Our target is a THIF-type NAD/FAD binding fold domain-containing protein from Lentisphaerota: MEKRKGGRMSKLIIIGLGGIGGALAEPMARYMAHSKDSRRQILLIDGDRYEPKNADRQRVACDEVGMHKADAWARRLSRMFPRLDVKGVTDYVTPANIQRMIQAEDAVMLCVDNHATRNLVQEHMLRLRDAILVSGGNDYTDGNVQIFLKRKGRALTAPITKHHPEIALPRDKRPDEIGCDEEIPESPQLVFANFMAAALMMNAYHRIVSGPTPSYSEVYFDIGKNIARTVKRAA

Our starting design is a 71-residue minibinder: SELEVRVFRDGNDIVVIVKFDGNEERFRLPASSSGFRRVRVRSNDDGDHDYFVLVFVDGDDVDVITLRRRR

The predicted pose of the binder on its target:
């Protein structure tokens, strides 16, 4: 754990404010506000705007429809937790901007719904001297959390690409690569699976910063079967 | 489109049989040890998703989690 004195602050970065990210943002900020963690800045990264249909599973106020998700959340969390420095970035993570967005002292809660972004973030963080990456995903009732840890140049877990070919060789596109005339089919989402993924991601972060290196690096669950299990992927 | 998973003991092994869209995969884990295996299941009919079967063995307990992920 690094201590900071003045200058650039270490960040907790939340990428994606959809189903999982929307479930995670407020409770994660609450945790950070009362944490002894040195990361007092929260950076919210999402290039999307709220649409009327988002209200089904996501926290949306009437005056927030049409607003960038990152701005709406930054406004809300800054009011709730005035001692945190909460900022929104109304853009997607891309090869052109990732180096200035994610640095070694930062921790990343990756809440995206595409493998292309997971690949981009993992490959970047693999090159950093230090890395805390917690990545979540889910379908209707199933979900997963995957962790990449690196400290002082030494990987403590496998990259999330190593055992997951869908992430290593993604067949989907990052949001910034999708043409304005393309329609992307939406899969049904169950808000409870979003909450479970978010809770397991926050617990993973907590265990990473609070004590010994976690004994697991992956969690899998299915709320339809009421089951969750861990896996350890050594570096 | 129906994923069928059967699990049974065969001597000192746990045998897992996964059937999906006319494909069948079989694999073995030692019954007396903690173990984990992840198998990507090939679908002939669903080009939009990958399917994974995860098998967890802990003593006599065997748990199976199936995941569907958009490609």
């Amino acid at each position: 754990m690094e201590k900071r004195k003045g200058g650039r602050m270490s960040k907790l970065i939340i990428i994606g404010l959809g189903g999982i990210g929307g479930a995670l943002a407020e409770p994660m900020a609450r945790y950070m506000a009362h944490s002894k963690d040195s990361r007092r800045q929260i950076l919210l990264i999402d290039g999307d705007r709220y649409e009327p249909k988002n209200a089904d599973r996501q926290r949306v106020a009437c005056d927030e429809v049409g607003m960038h998700k990152a701005d709406a959340w930054a406004r809300r969390l800054s009011r709730m937790f005035p001692r945190l420095d909460v900022k929104g970035v109304t853009d997607y993570v891309t090869p052109a901007n990732i180096q200035r967005m994610i640095q070694a002292e930062d921790a990343v809660m990756l809440c995206v719904d595409n493998h292309a972004t997971r690949n981009l973030v993992q490959e970047h963080m693999l090159r950093l001297r230090d890395a805390i990456l917690v990545s979540g995903g889910n379908d209707y009732t199933d979900g997963n959390v995957q962790i990449f840890l690196k400290r002082k140049g030494r990987a403590l877990t496998a990259p999330i690409t190593k055992h997951h070919p869908e992430i290593a060789l993604p067949r989907d596109k990052r949001p910034d690569e999708i043409g304005c005339d393309e329609e992307i089919p939406e899969s049904p989402q169950l808000v409870f699976a979003n909450f479970m993924a978010a809770a397991l991601m926050m617990n993973a972060y907590h265990r990473i910063v609070s004590g010994p290196t976690p004994s697991y690096s992956e969690v899998y669950f299915d709320i339809g079967k009421n089951i969750a299990r861990t896996v350890k992927r050594a570096a | 489109s129906e994923l069928e998973v059967r699990v049974f003991r065969d001597g000192n092994d746990i045998v897992v049989i996964v059937k999906f869209d006319g494909n069948e995969e079989r694999f073995r884990l030692p019954a007396s040890s903690s173990g984990f295996r992840r198998v990507r299941v090939r679908s002939n009919d669903d080009g939009d998703h990958d399917y994974f079967v995860l098998v967890f063995v802990d003593g006599d307990d065997v748990d199976v989690i199936t995941l569907r992920r958009r490609r």

The binder lays three strands against a patch of the target that includes Tyr220, Ile227, Arg229 and Val231, along with the acidic Asp139, Asp142 and Glu166. Residues numbered above 100 are always the target's, and the rest are the binder's. Every structure and outcome here is computed, and nothing is measured.

We begin with Phe52Arg, on the middle of those strands, where the ring rests against Glu166. The change seems, in the model, to hurt badly. No reliable pose emerges, so an opposite charge apparently cannot stand in for the ring's packing.

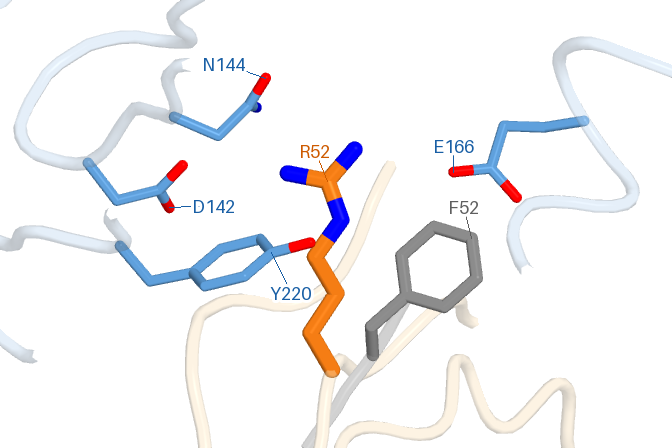
Phe52Arg near Glu166 and Tyr220, with the old side chain gray, the new one orange and target residues blue. In every panel, a dashed line is a polar contact in that particular model; some don't hold up in repeat predictions, and the text doesn't count them.

On the same strand, Asp50Arg replaces a residue that only grazes Glu166. Its predicted effect is to weaken binding sharply. Again the binder cannot be placed with confidence, and so faint an original contact does not explain why.

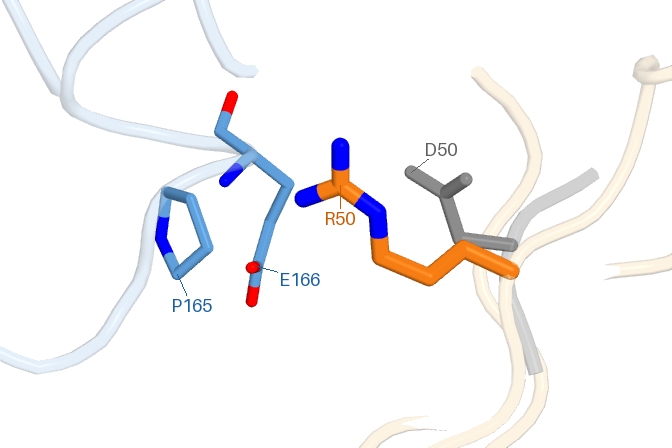
Asp50Arg, overlaid on the earlier design's pose, beside Pro165 and Glu166.

Leu67Glu takes us to the last strand, where leucine lies against Asp142 and Tyr220. Here the model expects binding to rise. Glutamate keeps contact with Tyr220 and adds a hydrogen bond to Asn144, suggesting that this polar spot rewards a hydrogen-bonding partner despite the acids nearby. This mutant becomes the running best.

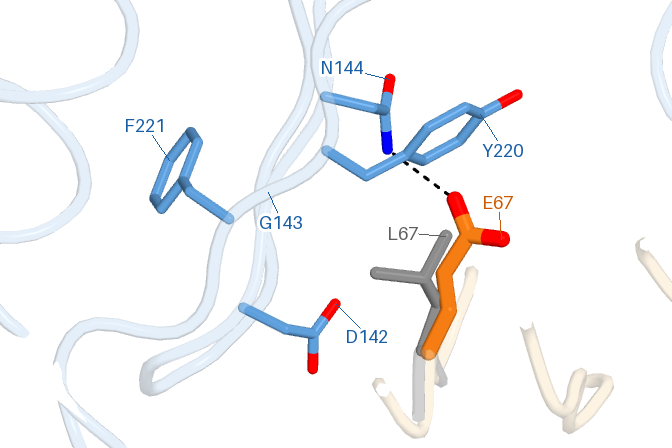
Leu67Glu among Asp142, Asn144 and Tyr220.

Now consider Phe36Ile/Val64Asp. Phe36 packs against Val231 and Arg233, while Val64 just brushes Lys225. The pair may leave the binder far less potent than the running best, and the model finds no convincing pose. Losing the ring or putting a charge into the strand could be responsible, and we cannot separate them.

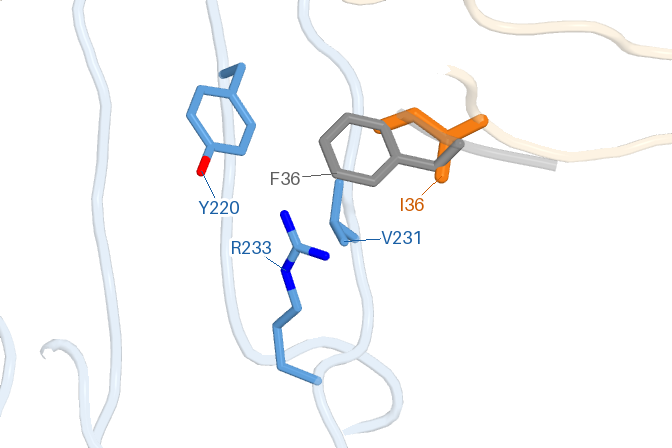
Phe36Ile beside Tyr220, Val231 and Arg233.

Leu54Asn alters a middle-strand residue that sits on Tyr220. With it installed, we have what is predicted to be a far superior binder. Asparagine still touches Tyr220, while Phe36 now reaches that ring, Arg40 meets Pro165 and Ile65 regains contact with Arg229. The smaller side chain may let its neighbors settle closer, though it shows no new bond of its own. We carry it forward.

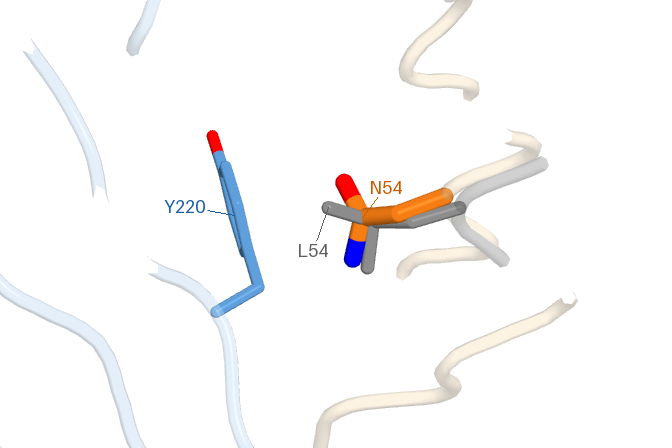
Leu54Asn against Tyr220.

Arg40Gln/Arg69Tyr replaces two positive charges. Arg40 leans on Pro165, and Arg69 hydrogen-bonds to Asn144 but lies near the like-charged Arg118. The computed verdict is favorable. Gln40 hardly touches the target, Tyr69 packs against Glu166 and Arg171 and hydrogen-bonds to the latter, and Asp50 gains a salt bridge to Arg171. Less repulsion and new packing may both contribute, but neither mutation can take the credit alone. Both join the running best.

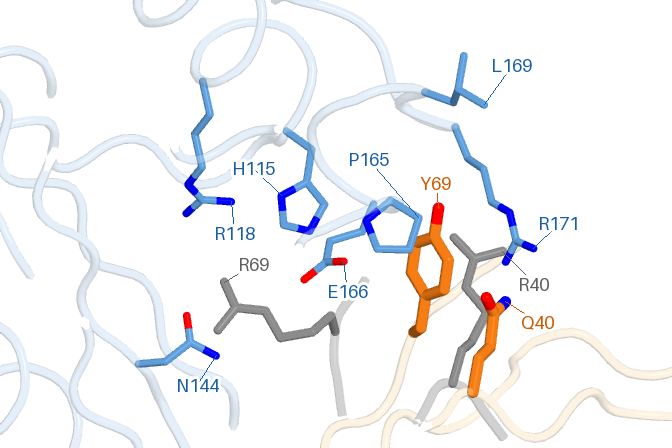
Arg40Gln/Arg69Tyr with Arg118, Pro165, Glu166 and Arg171.

Glu67Arg reverses the charge of a side chain that bonds to Asn144 but sits near the negative Glu166. The change seems to hurt predicted binding. Arginine touches Asn138 and forms a salt bridge with Asp142, yet gives up Asn144. That hydrogen bond is probably worth more than matching the local charge.

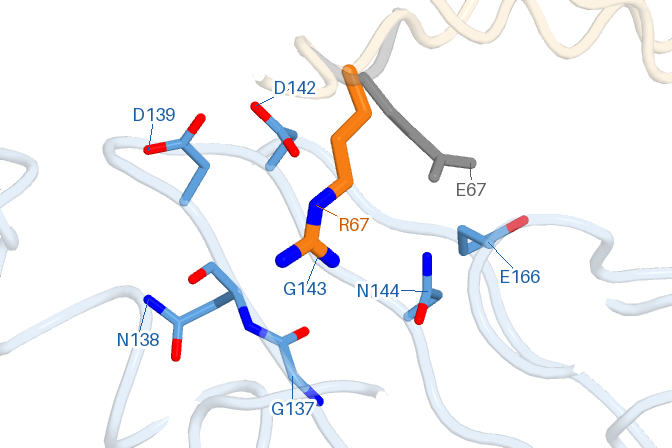
Glu67Arg among Asn138, Asp142, Asn144 and Glu166.

Asp50Tyr replaces the aspartate now paired with Arg171. What it does to modelled binding is weaken it. Tyrosine only skims Glu166, and although Asp48 takes over the salt bridge, Tyr69 loses its packing on Glu166 and Arg171. Asp50 may help hold that corner together.

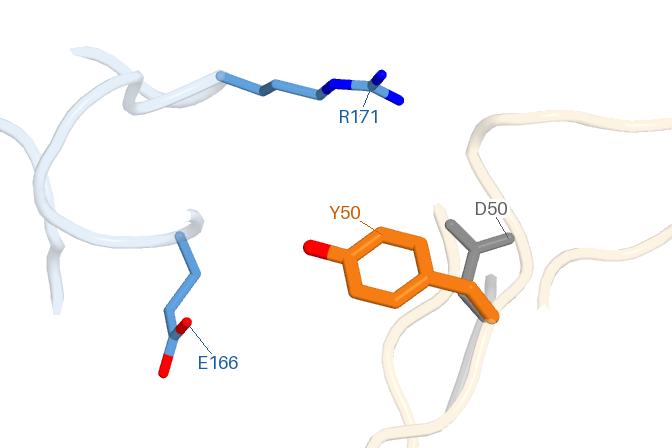
Asp50Tyr near Glu166 and Arg171.

Ile65Ala trims a last-strand side chain nestled against Tyr220, Phe221 and Ile227. The model expects binding to fall steeply. Alanine scarcely reaches Tyr220 and Ile227, and Arg38 also slips off Tyr220. A methyl group is probably too small to cover this hydrophobic patch.

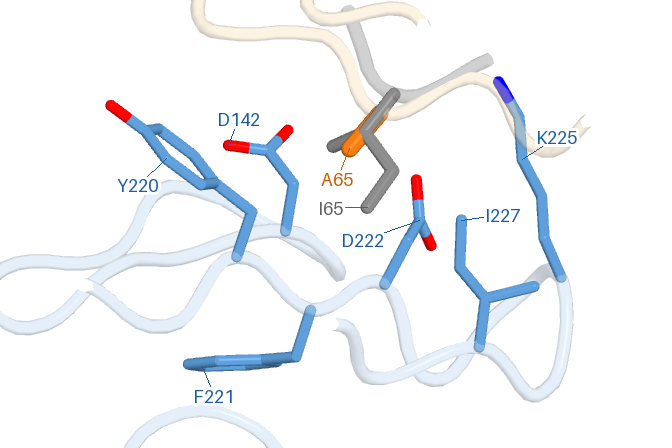
Ile65Ala with Tyr220, Phe221 and Ile227.

In Phe36Leu/Gln40Asn, we change a ring spanning Tyr220, Val231 and Arg233, and a glutamine that grazes Pro165 and Arg171. By prediction, this renders the binder less potent. Leu36 no longer reaches Arg233, Asn40 has no stable contact, and Phe56 loses Val231. Reduced packing around position 36 is a plausible cause, though the mutations are not tested apart.

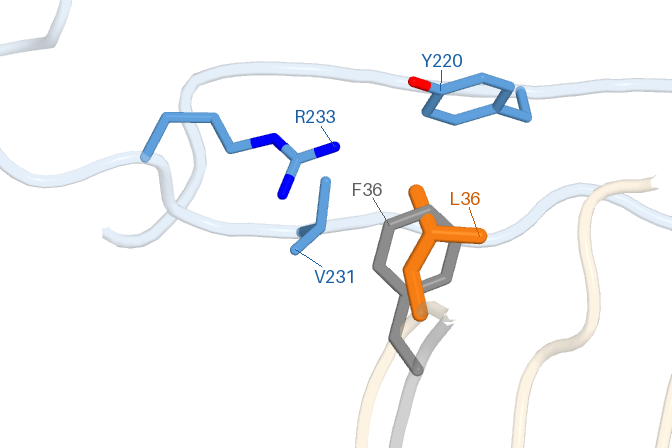
Phe36Leu beside Tyr220, Val231 and Arg233.

Arg38Val changes a residue that both forms a salt bridge with Glu166 and packs on Tyr220. With valine installed, we expect a markedly inferior binder. It merely brushes Arg233, while Phe56 loses Val231 and Tyr69 loses packing on Arg171. Arginine's length and charge likely tie the two sides of the site together.

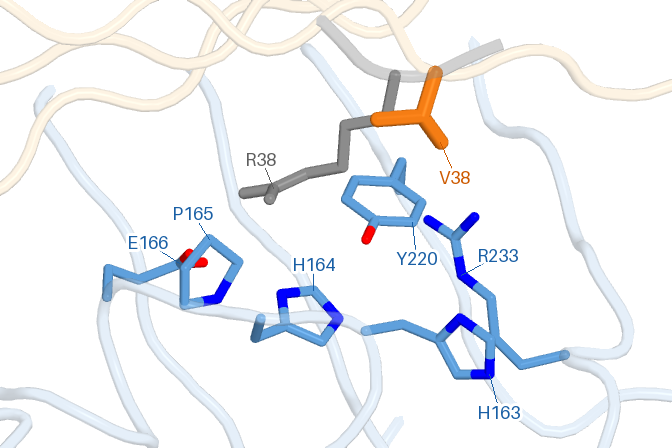
Arg38Val with Glu166, Tyr220 and Arg233.

Phe56Val removes a middle-strand ring that covers Tyr220, Arg229 and Val231. The modelled verdict is unfavorable. Valine retains only Arg229, and Arg38 comes off Tyr220. Being hydrophobic is apparently not enough without the ring's reach.

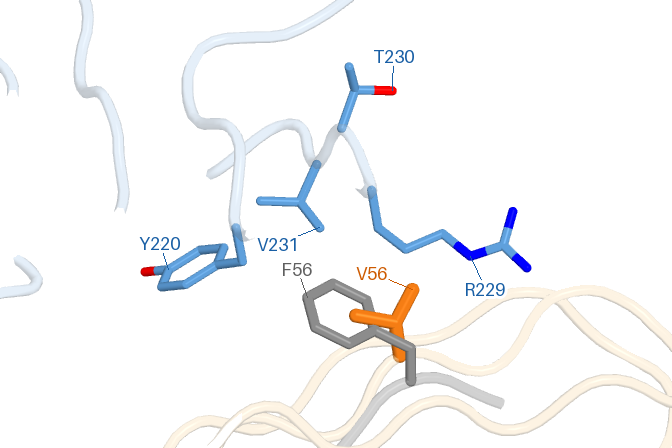
Phe56Val with Tyr220, Arg229 and Val231.

Phe56Tyr/Tyr69Met adds a hydroxyl to that same ring and replaces the tyrosine lying on Glu166 and Arg171. Together they seem to hurt a great deal in the prediction. Tyr56 keeps Tyr220 and Arg229 but loses Val231, and Met69 keeps Glu166 but loses both packing and the hydrogen bond with Arg171. Either loss could matter.

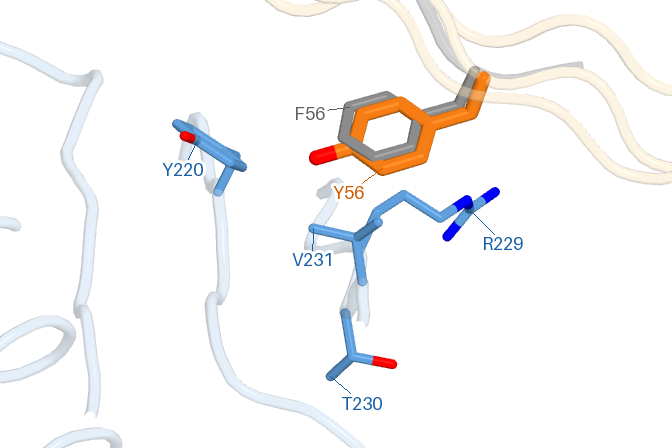
Phe56Tyr with Tyr220, Arg229 and Val231.

Asp63Glu/Glu67Pro changes two last-strand residues. Asp63 touches Ile227 and pairs with Arg229, while Glu67 bonds to Asn144. The computed effect is to weaken binding greatly. The binder shifts, Glu63 keeps Ile227 without the salt bridge, and Pro67 makes only glancing contact with Asp139 and Asp142. Proline lacks a backbone NH and may distort the strand, although we cannot assign it all the blame.

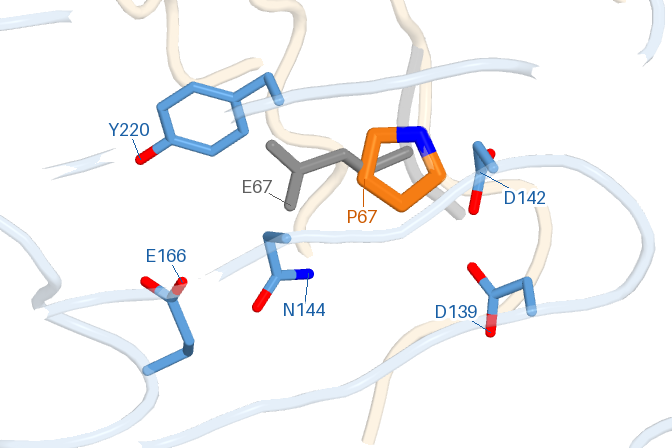
Glu67Pro near Asp139, Asp142 and Asn144.

Glu67Lys puts an amine in place of the carboxylate that bonds to Asn144 near Glu166. The model expects binding to fall. Lysine finds a salt bridge with Asp139 and leaves Asn144 behind. As with arginine, a new ion pair apparently fails to repay that loss.

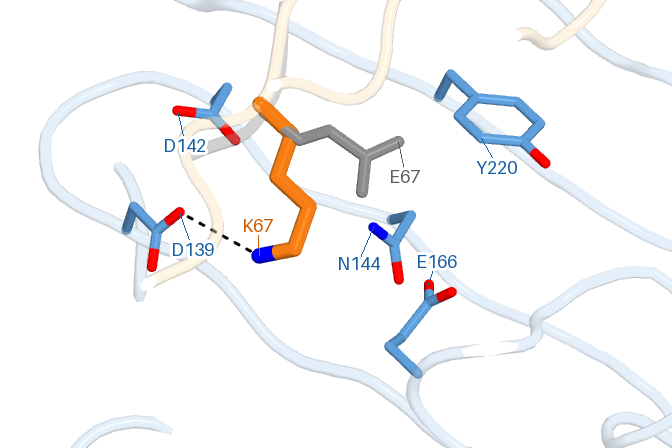
Glu67Lys with Asp139, Asn144 and Glu166.

Arg38Trp substitutes a large ring for the side chain linking Glu166 and Tyr220. The model suggests a binder far less potent than the running best, with no trustworthy pose. Tryptophan cannot form the salt bridge, and its rigid bulk may fit poorly.

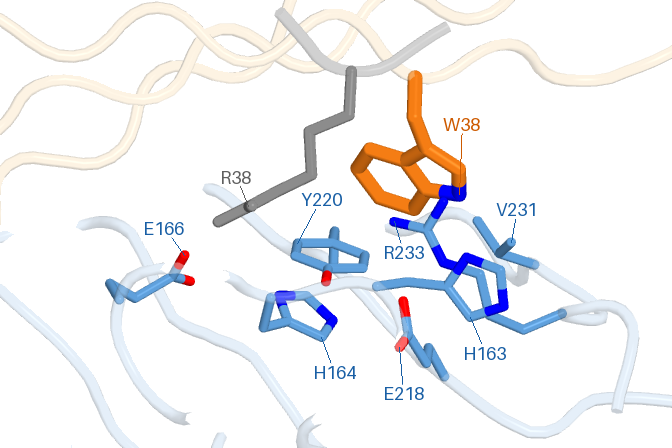
Arg38Trp among His164, Glu166 and Tyr220.

Arg38Asn/Arg70Thr changes that same link to Glu166 and Tyr220, along with Arg70, which hydrogen-bonds to Ser187 and, through its backbone, to Arg171. With both installed, the binder is predicted to be far inferior. Asn38 just grazes Arg233, Thr70 has no lasting contact, and Phe36 and Phe56 each lose some packing. This fits the other substitutions at position 38, though Thr70 may contribute.

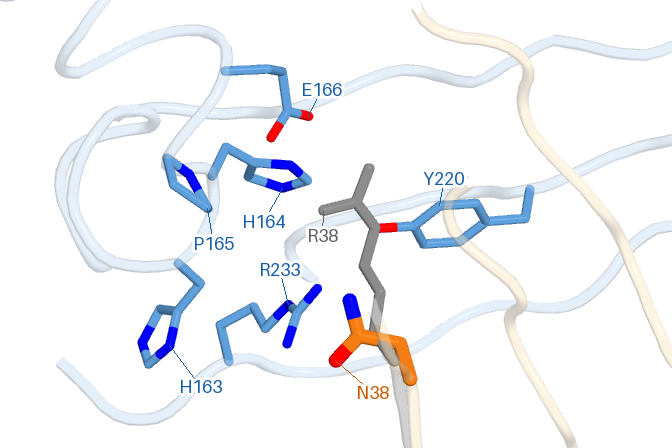
Arg38Asn with Glu166, Tyr220 and Arg233.

The best design overall is therefore Arg40Gln/Leu54Asn/Leu67Glu/Arg69Tyr, with a confidently modelled interface and much better predicted binding than the start: SELEVRVFRDGNDIVVIVKFDGNEERFRLPASSSGFRRVQVRSNDDGDHDYFVNVFVDGDDVDVITERYRR

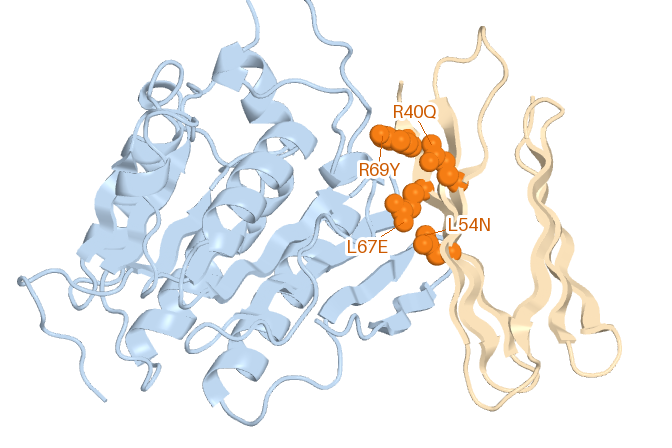
The final complex, with the target pale blue, the binder pale orange and the changed side chains as orange spheres.

So what does this target want? The predictions favor close packing around its Tyr220, with a full-sized hydrophobic side chain at Ile65 and a ring at Phe56. They also favor Phe52 against Pro165 and Glu166, and probably Phe36, which is only changed in pairs. Position 54, also on Tyr220, does much better with the small, polar asparagine than with leucine.

Around that core, the predictions favor particular polar partners: the long, positive Arg38 for Glu166, Glu67 for Asn144 and Asp50 for Arg171. Tyr69 against Arg171 is favored together with Gln40. They argue against shrinking the packing residues, replacing Arg38, or adding positive charge at 50, 52 or 67 just because an acid is nearby.